# Binder variants against Arabidopsis dirigent protein 15

The target is dirigent protein 15 from Arabidopsis thaliana.

Target sequence: RHESYYGNTKPAKLNEEKVTRVRFYLHDTLSGQNPTAVRIAHANLTGGSASPVGFGSLFVIDDPLTVGPEKHSKEIGNGQGMYVSGCKDLSKFTIVMYADLAFTAGKFNGSSISIFSRNPVAEEVGEREIAIVGGRGKFRMARGFVKVKTNKIDMKTGDAVLRYDATVYHY

Starting binder sequence: AFFFPMLFEALENTNDPEIIRKIAKLLQKLIDLYSKPASAPESARYAYRKLKRLAKEKGIDVKITDGV

Predicted structure:
Amino acid sequence: RHESYYGNTKPAKLNEEKVTRVRFYLHDTLSGQNPTAVRIAHANLTGGSASPVGFGSLFVIDDPLTVGPEKHSKEIGNGQGMYVSGCKDLSKFTIVMYADLAFTAGKFNGSSISIFSRNPVAEEVGEREIAIVGGRGKFRMARGFVKVKTNKIDMKTGDAVLRYDATVYHY
Amino acid sequence: AFFFPMLFEALENTNDPEIIRKIAKLLQKLIDLYSKPASAPESARYAYRKLKRLAKEKGIDVKITDGV
Repeated sequence: RHESYYGNTKPAKLNEEKVTRVRFYLHDTLSGQNPTAVRIAHANLTGGSASPVGFGSLFVIDDPLTVGPEKHSKEIGNGQGMYVSGCKDLSKFTIVMYADLAFTAGKFNGSSISIFSRNPVAEEVGEREIAIVGGRGKFRMARGFVKVKTNKIDMKTGDAVLRYDATVYHY
Repeated sequence: AFFFPMLFEALENTNDPEIIRKIAKLLQKLIDLYSKPASAPESARYAYRKLKRLAKEKGIDVKITDGV
């Protein structure tokens, strides 16, 4: 009893658009016995050599989100997804981020914001911007942006604490 | 920041002089960019020293400017 893959089309009634600002810290840990970011794929060059700059590298993340930058600060969610190193031209080095930033505490518990964006890590002059392309729960139909600033970085291990200032437009 | 260990690993495992130079140049740029947070001076010093050592081992003369 399937006549079509669609129902009726009619004008939408949307609530008044709102803007919500949230700030939290994302902890990306590659070192130690319990990392939150792991490389699961990388490209090999012809002849068996690894890609010269990690072009084609894929990392899976499950990074805790906290209220403050401190290691023991209150956890309020998780950022889960992946980072992709898809840049062949090193003079234009960048990464792409695909992640869901889900909240597990406070008034946004059970909601999340969706990131699908260039993350211009080699262009950071104080801060950089990534795009919010959707959301779930209270952030359904969200759009917006995140200003990302490096709070702490360990260049030996790659461990980092990043401040996320999200401006979220939703209904 | 996964790209620091990733790029250092690539530098260690690459023998093509042109690719070595490109990786070293990118690492220099990234270390300069991320060394400015006050919380990073020790790791930046480590990164500059590692880059200088690897460049010497790979036989290229990279002018490493310590920005810390």

All structures and binding effects described here are computed predictions, and none is measured.

## Trial 1

Phe2→Ile, Phe3→Trp and Tyr46→Leu, made together in the starting binder, are predicted to impair binding. In helix 1, Ile2 still lies against target Leu30, Phe59 and Tyr83 but falls short of Ile95, while the larger Trp3 finds no new partner. In helix 3, Leu46 loses tyrosine's contact with target Lys156, and binder Ser43 loses a hydrogen bond to target Ile153. A looser helix 3 may be part of the cost. The start remains the best design so far.

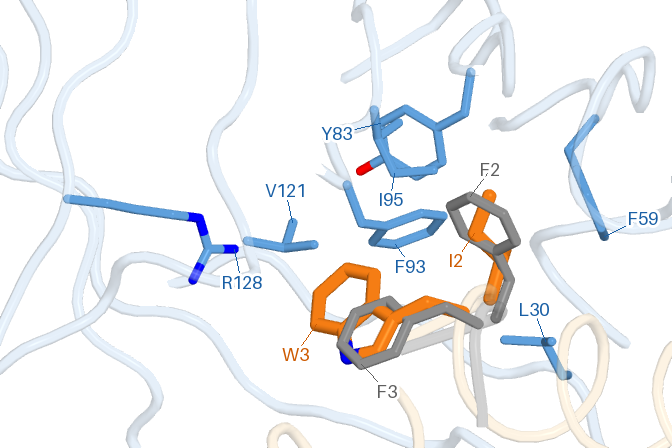
Phe2→Ile and Phe3→Trp, with old side chains gray, new ones orange, and target residues including Phe59, Tyr83 and Phe93 blue. The close-ups each come from a single predicted structure, whose polar contacts are dashed; the text counts only contacts that most of the models share.

## Trial 2

Ala1→Leu with Ser35→Tyr is expected to reduce affinity. Leu1 keeps the backbone hydrogen bond to target Gly158 and reaches target Leu162, while residue 35 only grazes target Met155 either way. Other binder residues lose contacts with target Leu30, Pro52 and Leu90, so the added bulk may disturb the wider fit. Neither edit is kept.

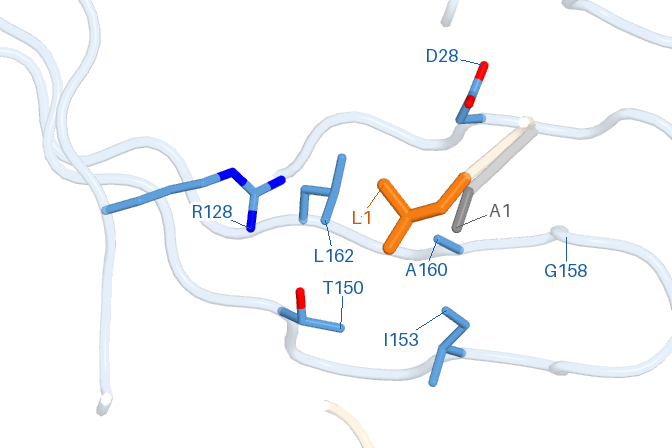
Ala1→Leu near target Ile153, Gly158 and Leu162.

## Trial 3

Phe2→Met, Leu30→Ile and Ser43→Val are predicted to destabilize the complex severely, and all are discarded. The binder cannot be placed reliably, so there are no new contacts to interpret. Originally, Phe2 and binder Leu30 cover hydrophobic target patches, and Ser43 hydrogen-bonds to the backbone of target Ile153 and Met155. Valine's lack of a hydroxyl is one possible cause.

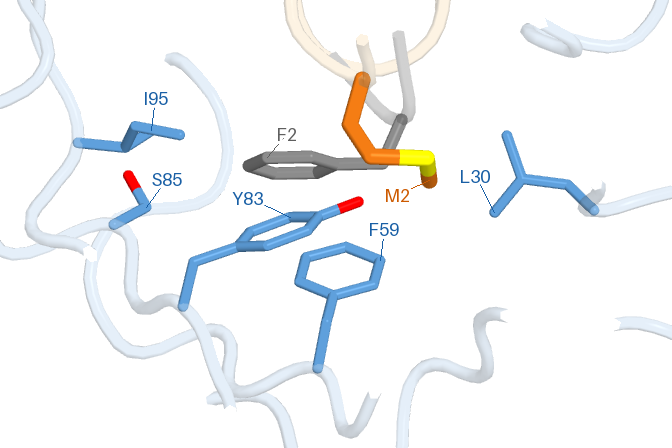
Phe2→Met with target Leu30, Phe59 and Tyr83.

## Trial 4

With Met6→Glu, Ile19→Val and Pro37→Ala, predicted binding is essentially unchanged. Residue 6 trades packing against target Gly54, Ser85 and Phe93 for a salt bridge to Arg39 and contact with Phe59. Ala37 meets target Lys152, but the shorter Val19 leaves target Pro52. Gains and losses may cancel, and the starting design stays.

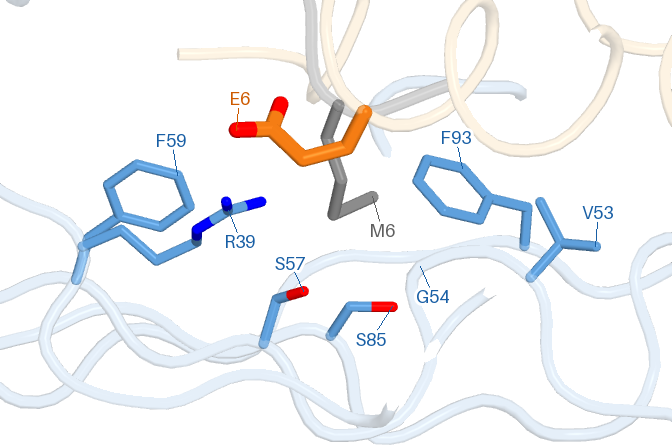
Met6→Glu among target Arg39, Phe59 and Phe93.

## Trial 5

The pair Met6→Tyr and Leu30→Asn is predicted to impair binding. In helix 2, binder Leu30 covers target Phe93 and Ala122, whereas polar Asn30 offers only a hydrogen bond to the Ala122 backbone. Tyr6 rests on target Val53, Gly54 and Phe93, but the binder shifts and its Glu9 loses the salt bridge to target Arg39. These losses plausibly outweigh the new bond, and the pair is dropped.

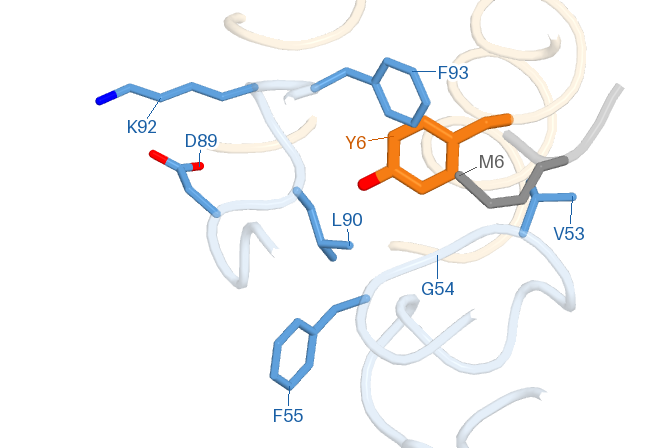
Met6→Tyr beside target Val53, Gly54 and Phe93.

## Trial 6

Phe2→Ala and Tyr46→Trp are expected to enhance affinity. Despite its size, Ala2 still touches target Leu30, Phe59 and Tyr83, giving up only Ile95, so a ring seems unnecessary here. Trp46 spreads its broad indole over target Met155 as well as Lys156, probably burying more nonpolar surface. Their contributions cannot be separated, and both enter the best design so far.

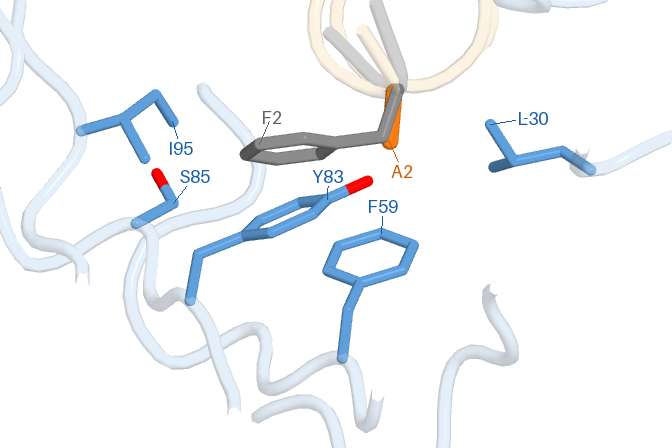
Phe2→Ala facing target Leu30, Phe59 and Tyr83.

## Trial 7

Combining Met6→Glu with Trp46→Gln is predicted to destabilize the complex. Glu6 again pairs with target Arg39, but Gln46 lets go of target Met155 and Lys156, and binder Ser43 loses its hydrogen bond to Met155. Since Glu6 is tolerated alongside other edits in trial 4, the missing indole is the likelier cause. Both edits are set aside.

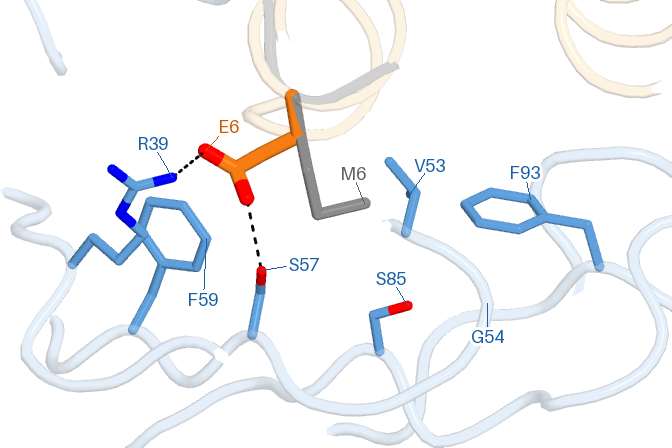
Met6→Glu near target Arg39, Ser57 and Phe59.

## Trial 8

Lys22→Glu and Pro37→Val are predicted to improve binding. In the loop after helix 2, Pro37 has no lasting partner, whereas Val37 sits against Thr150, Lys152 and Ile153 on a target strand. Glu22 largely gives up lysine's contact with target Leu90. Valine's branched, nonpolar side chain offers the clearer explanation, though the charge reversal may contribute. Both edits are carried forward.

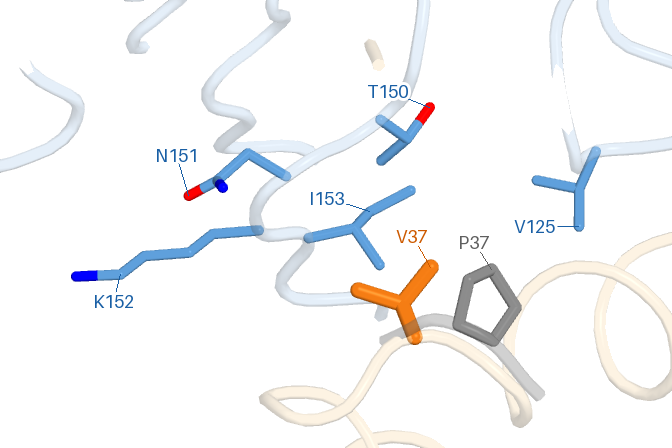
Pro37→Val alongside target Thr150, Lys152 and Ile153.

## Trial 9

Thr14→Glu, Lys36→Asp and Ser39→Gly leave expected affinity about the same. Residue 14 exchanges target Pro52 for a hydrogen bond to the backbone of target Ser49, and residue 36 stays unengaged. Gly39 loses serine's packing with target Lys152 and its hydrogen bond to Ile153. One polar contact may offset the other, and none of the edits is adopted.

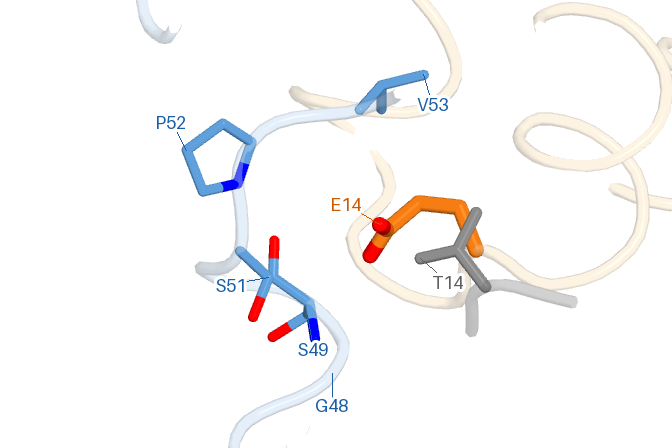
Thr14→Glu by target Ser49 and Pro52.

## Trial 10

Ala1→Val plus Leu33→Lys is predicted to impair binding, though with some doubt. Val1 adds contact with target Ala160 and a backbone hydrogen bond to target Asp28. Lys33 replaces packing against target Ala122 and Val125 with hydrogen bonds to the same loop's backbone. It also brings a positive charge near target Arg128, where repulsion may outweigh those gains. Neither edit is retained.

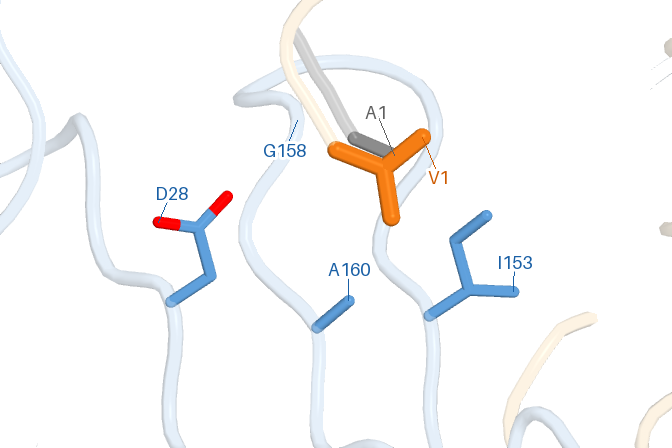
Ala1→Val with target Asp28, Ile153, Gly158 and Ala160.

## Trial 11

Ala38→Pro, Pro41→Glu and Asp61→Ser are predicted to stabilize the complex slightly. None of these positions holds onto the target before or after, so contacts do not explain the result. Proline generally suits the very start of a helix better than later positions, which might help helix 3 keep its shape. All three join the best design so far.

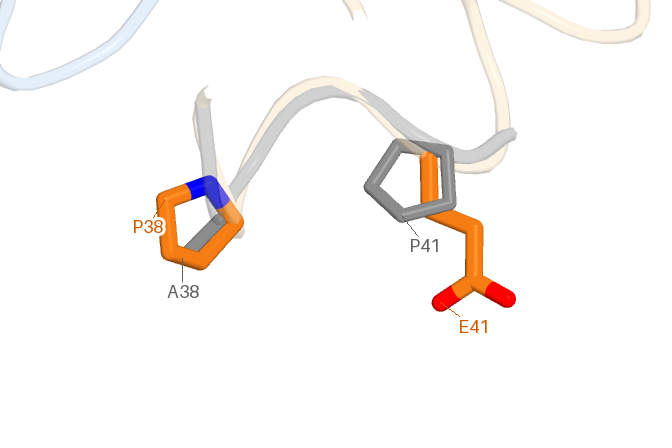
Ala38→Pro and Pro41→Glu, with no target residue near enough to show.

## Trial 12

Together, Phe3→Ile and Thr14→Leu are expected to reduce affinity. Ile3 keeps target Phe93 and Val121 and adds Ile95, while Leu14 gains target Pro52. However, binder Ala1 stops packing against target Ile153 and Gly158, and binder Met6 leaves target Ser85. Phenylalanine's flat ring may seat helix 1 better, but this trial does not isolate it. The edits are dropped.

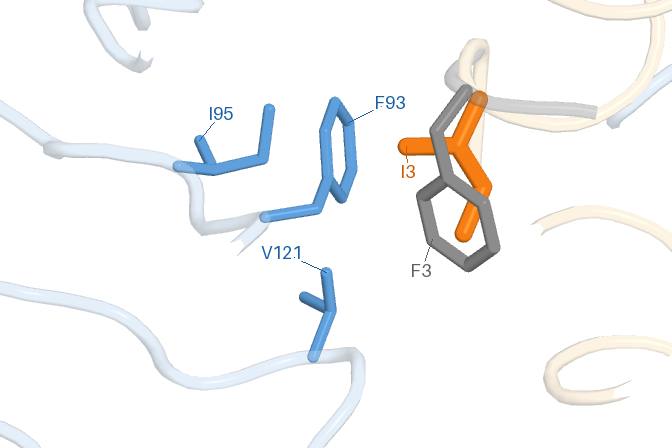
Phe3→Ile against target Phe93, Ile95 and Val121.

## Trial 13

Val37→Pro and Trp46→Tyr, both returns to starting residues, are predicted to impair binding. Pro37 loses target Thr150, Lys152 and Ile153, and nearby binder Ser39 also releases that strand. Residue 46 touches only target Lys156 before and after. The contacts therefore point toward the loop edit, consistent with trial 8. Val37 and Trp46 stay.

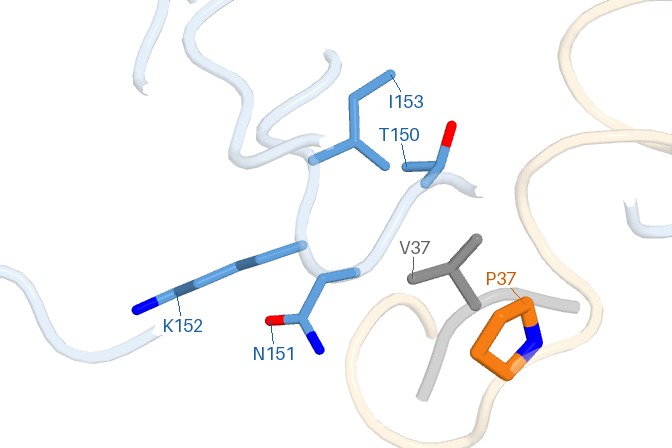
Val37→Pro next to target Thr150, Lys152 and Ile153.

## Trial 14

The combination of Ala2→Gly, Arg21→Lys and Trp46→Glu is predicted to destabilize the complex and is not kept. Gly2 makes a backbone hydrogen bond to target Tyr83 but loses alanine's hydrophobic packing, and glycine tends to loosen helices. Glu46 swaps packing against target Lys156 for a salt bridge, while residue 21 remains unengaged. The new polar interactions seem poor compensation for the lost nonpolar ones.

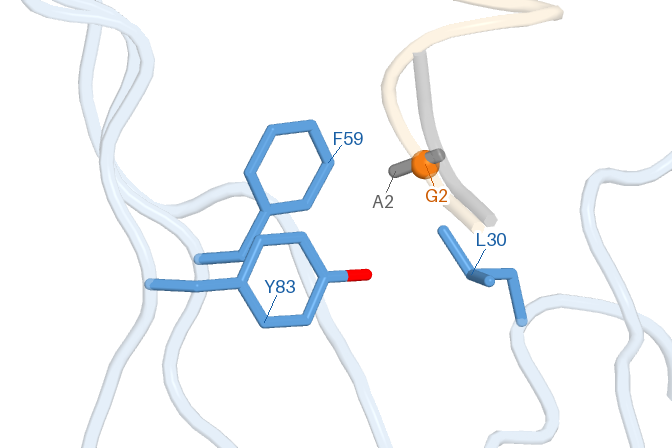
Ala2→Gly opposite target Leu30, Phe59 and Tyr83.

## Trial 15

After Met6→His and Leu11→Ile, predicted affinity hardly moves. His6 leaves methionine's partners for target Arg39 and Phe59, hydrogen-bonding to the arginine while binder Glu9 loses its salt bridge there. Residue 11 has no persistent target contact in either form. This looks like an even exchange, and the best design so far is unchanged.

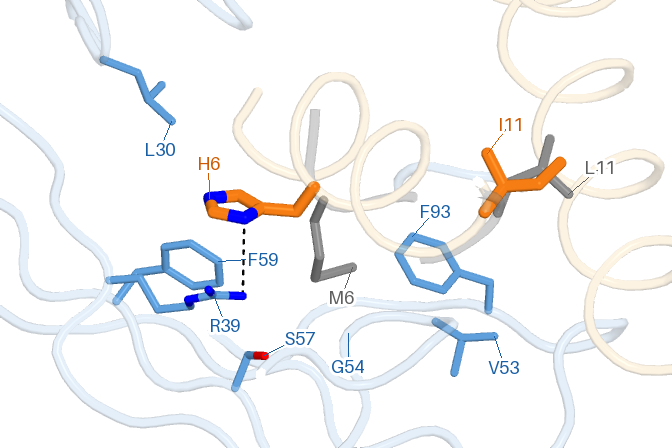
Met6→His and Leu11→Ile, shown with target Arg39, Phe59 and Phe93.

## Trial 16

Glu22→Val and Leu30→Trp are expected to reduce affinity. Val22 sits more firmly on target Leu90, and Trp30 extends beyond target Ala122 to Val121 and Met155. Meanwhile, binder Ala1 loses packing with target Ile153 and Gly158, and binder Leu7 leaves target Phe93. The large indole may gain its contacts at the expense of helix 1. Neither edit goes forward.

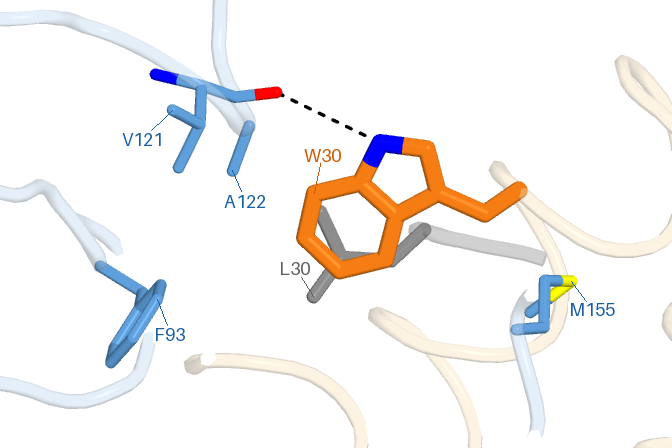
Binder Leu30→Trp among target Val121, Ala122 and Met155.

## Trial 17

Pairing Ala2→Gln with Ile31→Met is predicted to impair binding, so both are discarded. Gln2 keeps alanine's partners and adds a hydrogen bond to target Tyr83, while Met31 retains target Met155. Binder Leu7 loses target Phe93, but the contacts give no clear explanation. Stripping water from a polar amide beside target Leu30 and Phe59 may be costly.

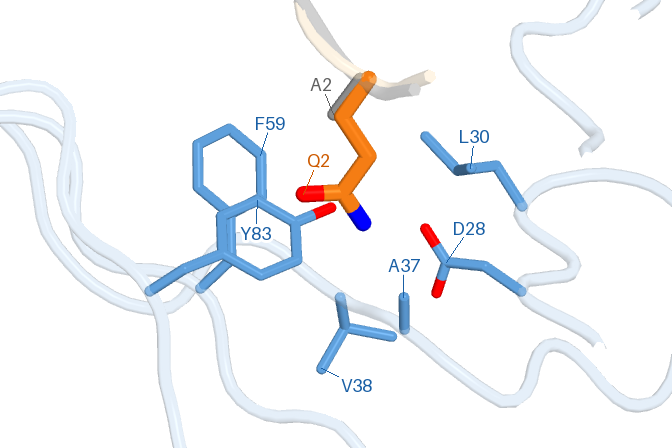
Ala2→Gln beside target Leu30, Phe59 and Tyr83.

## Trial 18

Glu22→Asn and Ala40→Ile are predicted to destabilize the complex. Asn22 settles against target Leu90, and Ile40 presses on target Ile153 and Met155, which alanine only brushes. Yet binder Tyr34 loses its hydrogen bond to target Arg128, and binder Ala1 and Leu7 lose some packing. Isoleucine may act as a wedge where there is little room. The pair is not adopted.

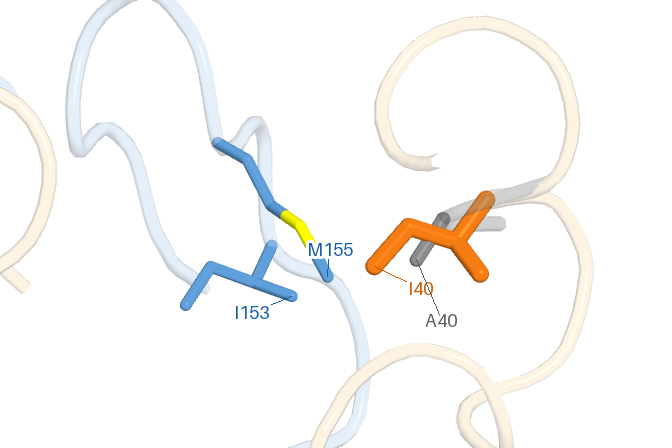
Ala40→Ile near target Ile153 and Met155.

## Trial 19

Phe3→Val, Phe4→Val and Leu26→Met are expected to reduce affinity slightly. Val3 keeps target Phe93 and Val121 and adds Ile95, while Val4 holds target Met155 but loses Ile153. Met26 exchanges target Leu90 for Ala122. All three remain hydrophobic, which may soften the loss of the rings, but none is kept.

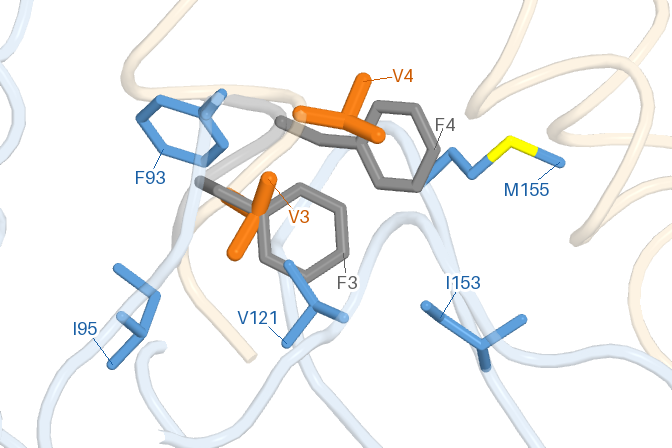
Phe3→Val and Phe4→Val with target Phe93, Val121, Ile153 and Met155.

## The overall best design

The best design comes from trial 11 and is predicted to bind far better than the start. It carries Phe2→Ala, Lys22→Glu, Pro37→Val, Ala38→Pro, Pro41→Glu, Tyr46→Trp and Asp61→Ser.

Final binder sequence: AAFFPMLFEALENTNDPEIIREIAKLLQKLIDLYSKVPSAEESARWAYRKLKRLAKEKGISVKITDGV

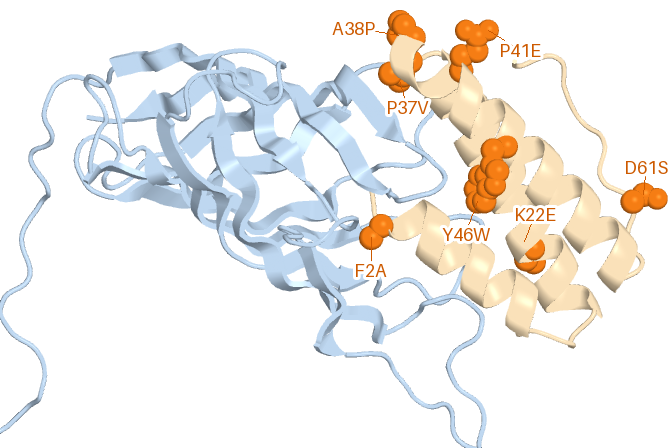
The final complex, with the target pale blue, the binder pale orange, and side chains that differ from the start as orange spheres.

## What this target wants from a binder

The predictions favor a mostly hydrophobic interface. Binder Phe3, Met6, Leu7 and Leu26 gather around target Phe93, while binder Phe4, Ile31, Ala44 and Ala47 cover target Met155. Polar contacts supplement this packing: binder Glu9 pairs with target Arg39, binder Tyr34 hydrogen-bonds to target Val121 and Arg128, and binder Ala1, Ser39 and Ser43 bond to the target backbone at Gly158, Ile153 and Met155, respectively.

Because every trial combines edits, preferences at single positions are inferences. The favored designs have a small nonpolar alanine at position 2 facing target Phe59 and Tyr83, a branched valine at 37 against the target strand, and tryptophan at 46 over target Lys156. Position 6 appears more permissive, tolerating glutamate or histidine that engages target Arg39.

The predictions argue against glycine or a polar side chain at binder position 2, losing the indole at 46, extra bulk at 1, 30 or 40, a polar residue at 30, and probably positive charge near target Arg128. A new local contact often comes with losses elsewhere, so each edit is best judged by the fit of the whole interface.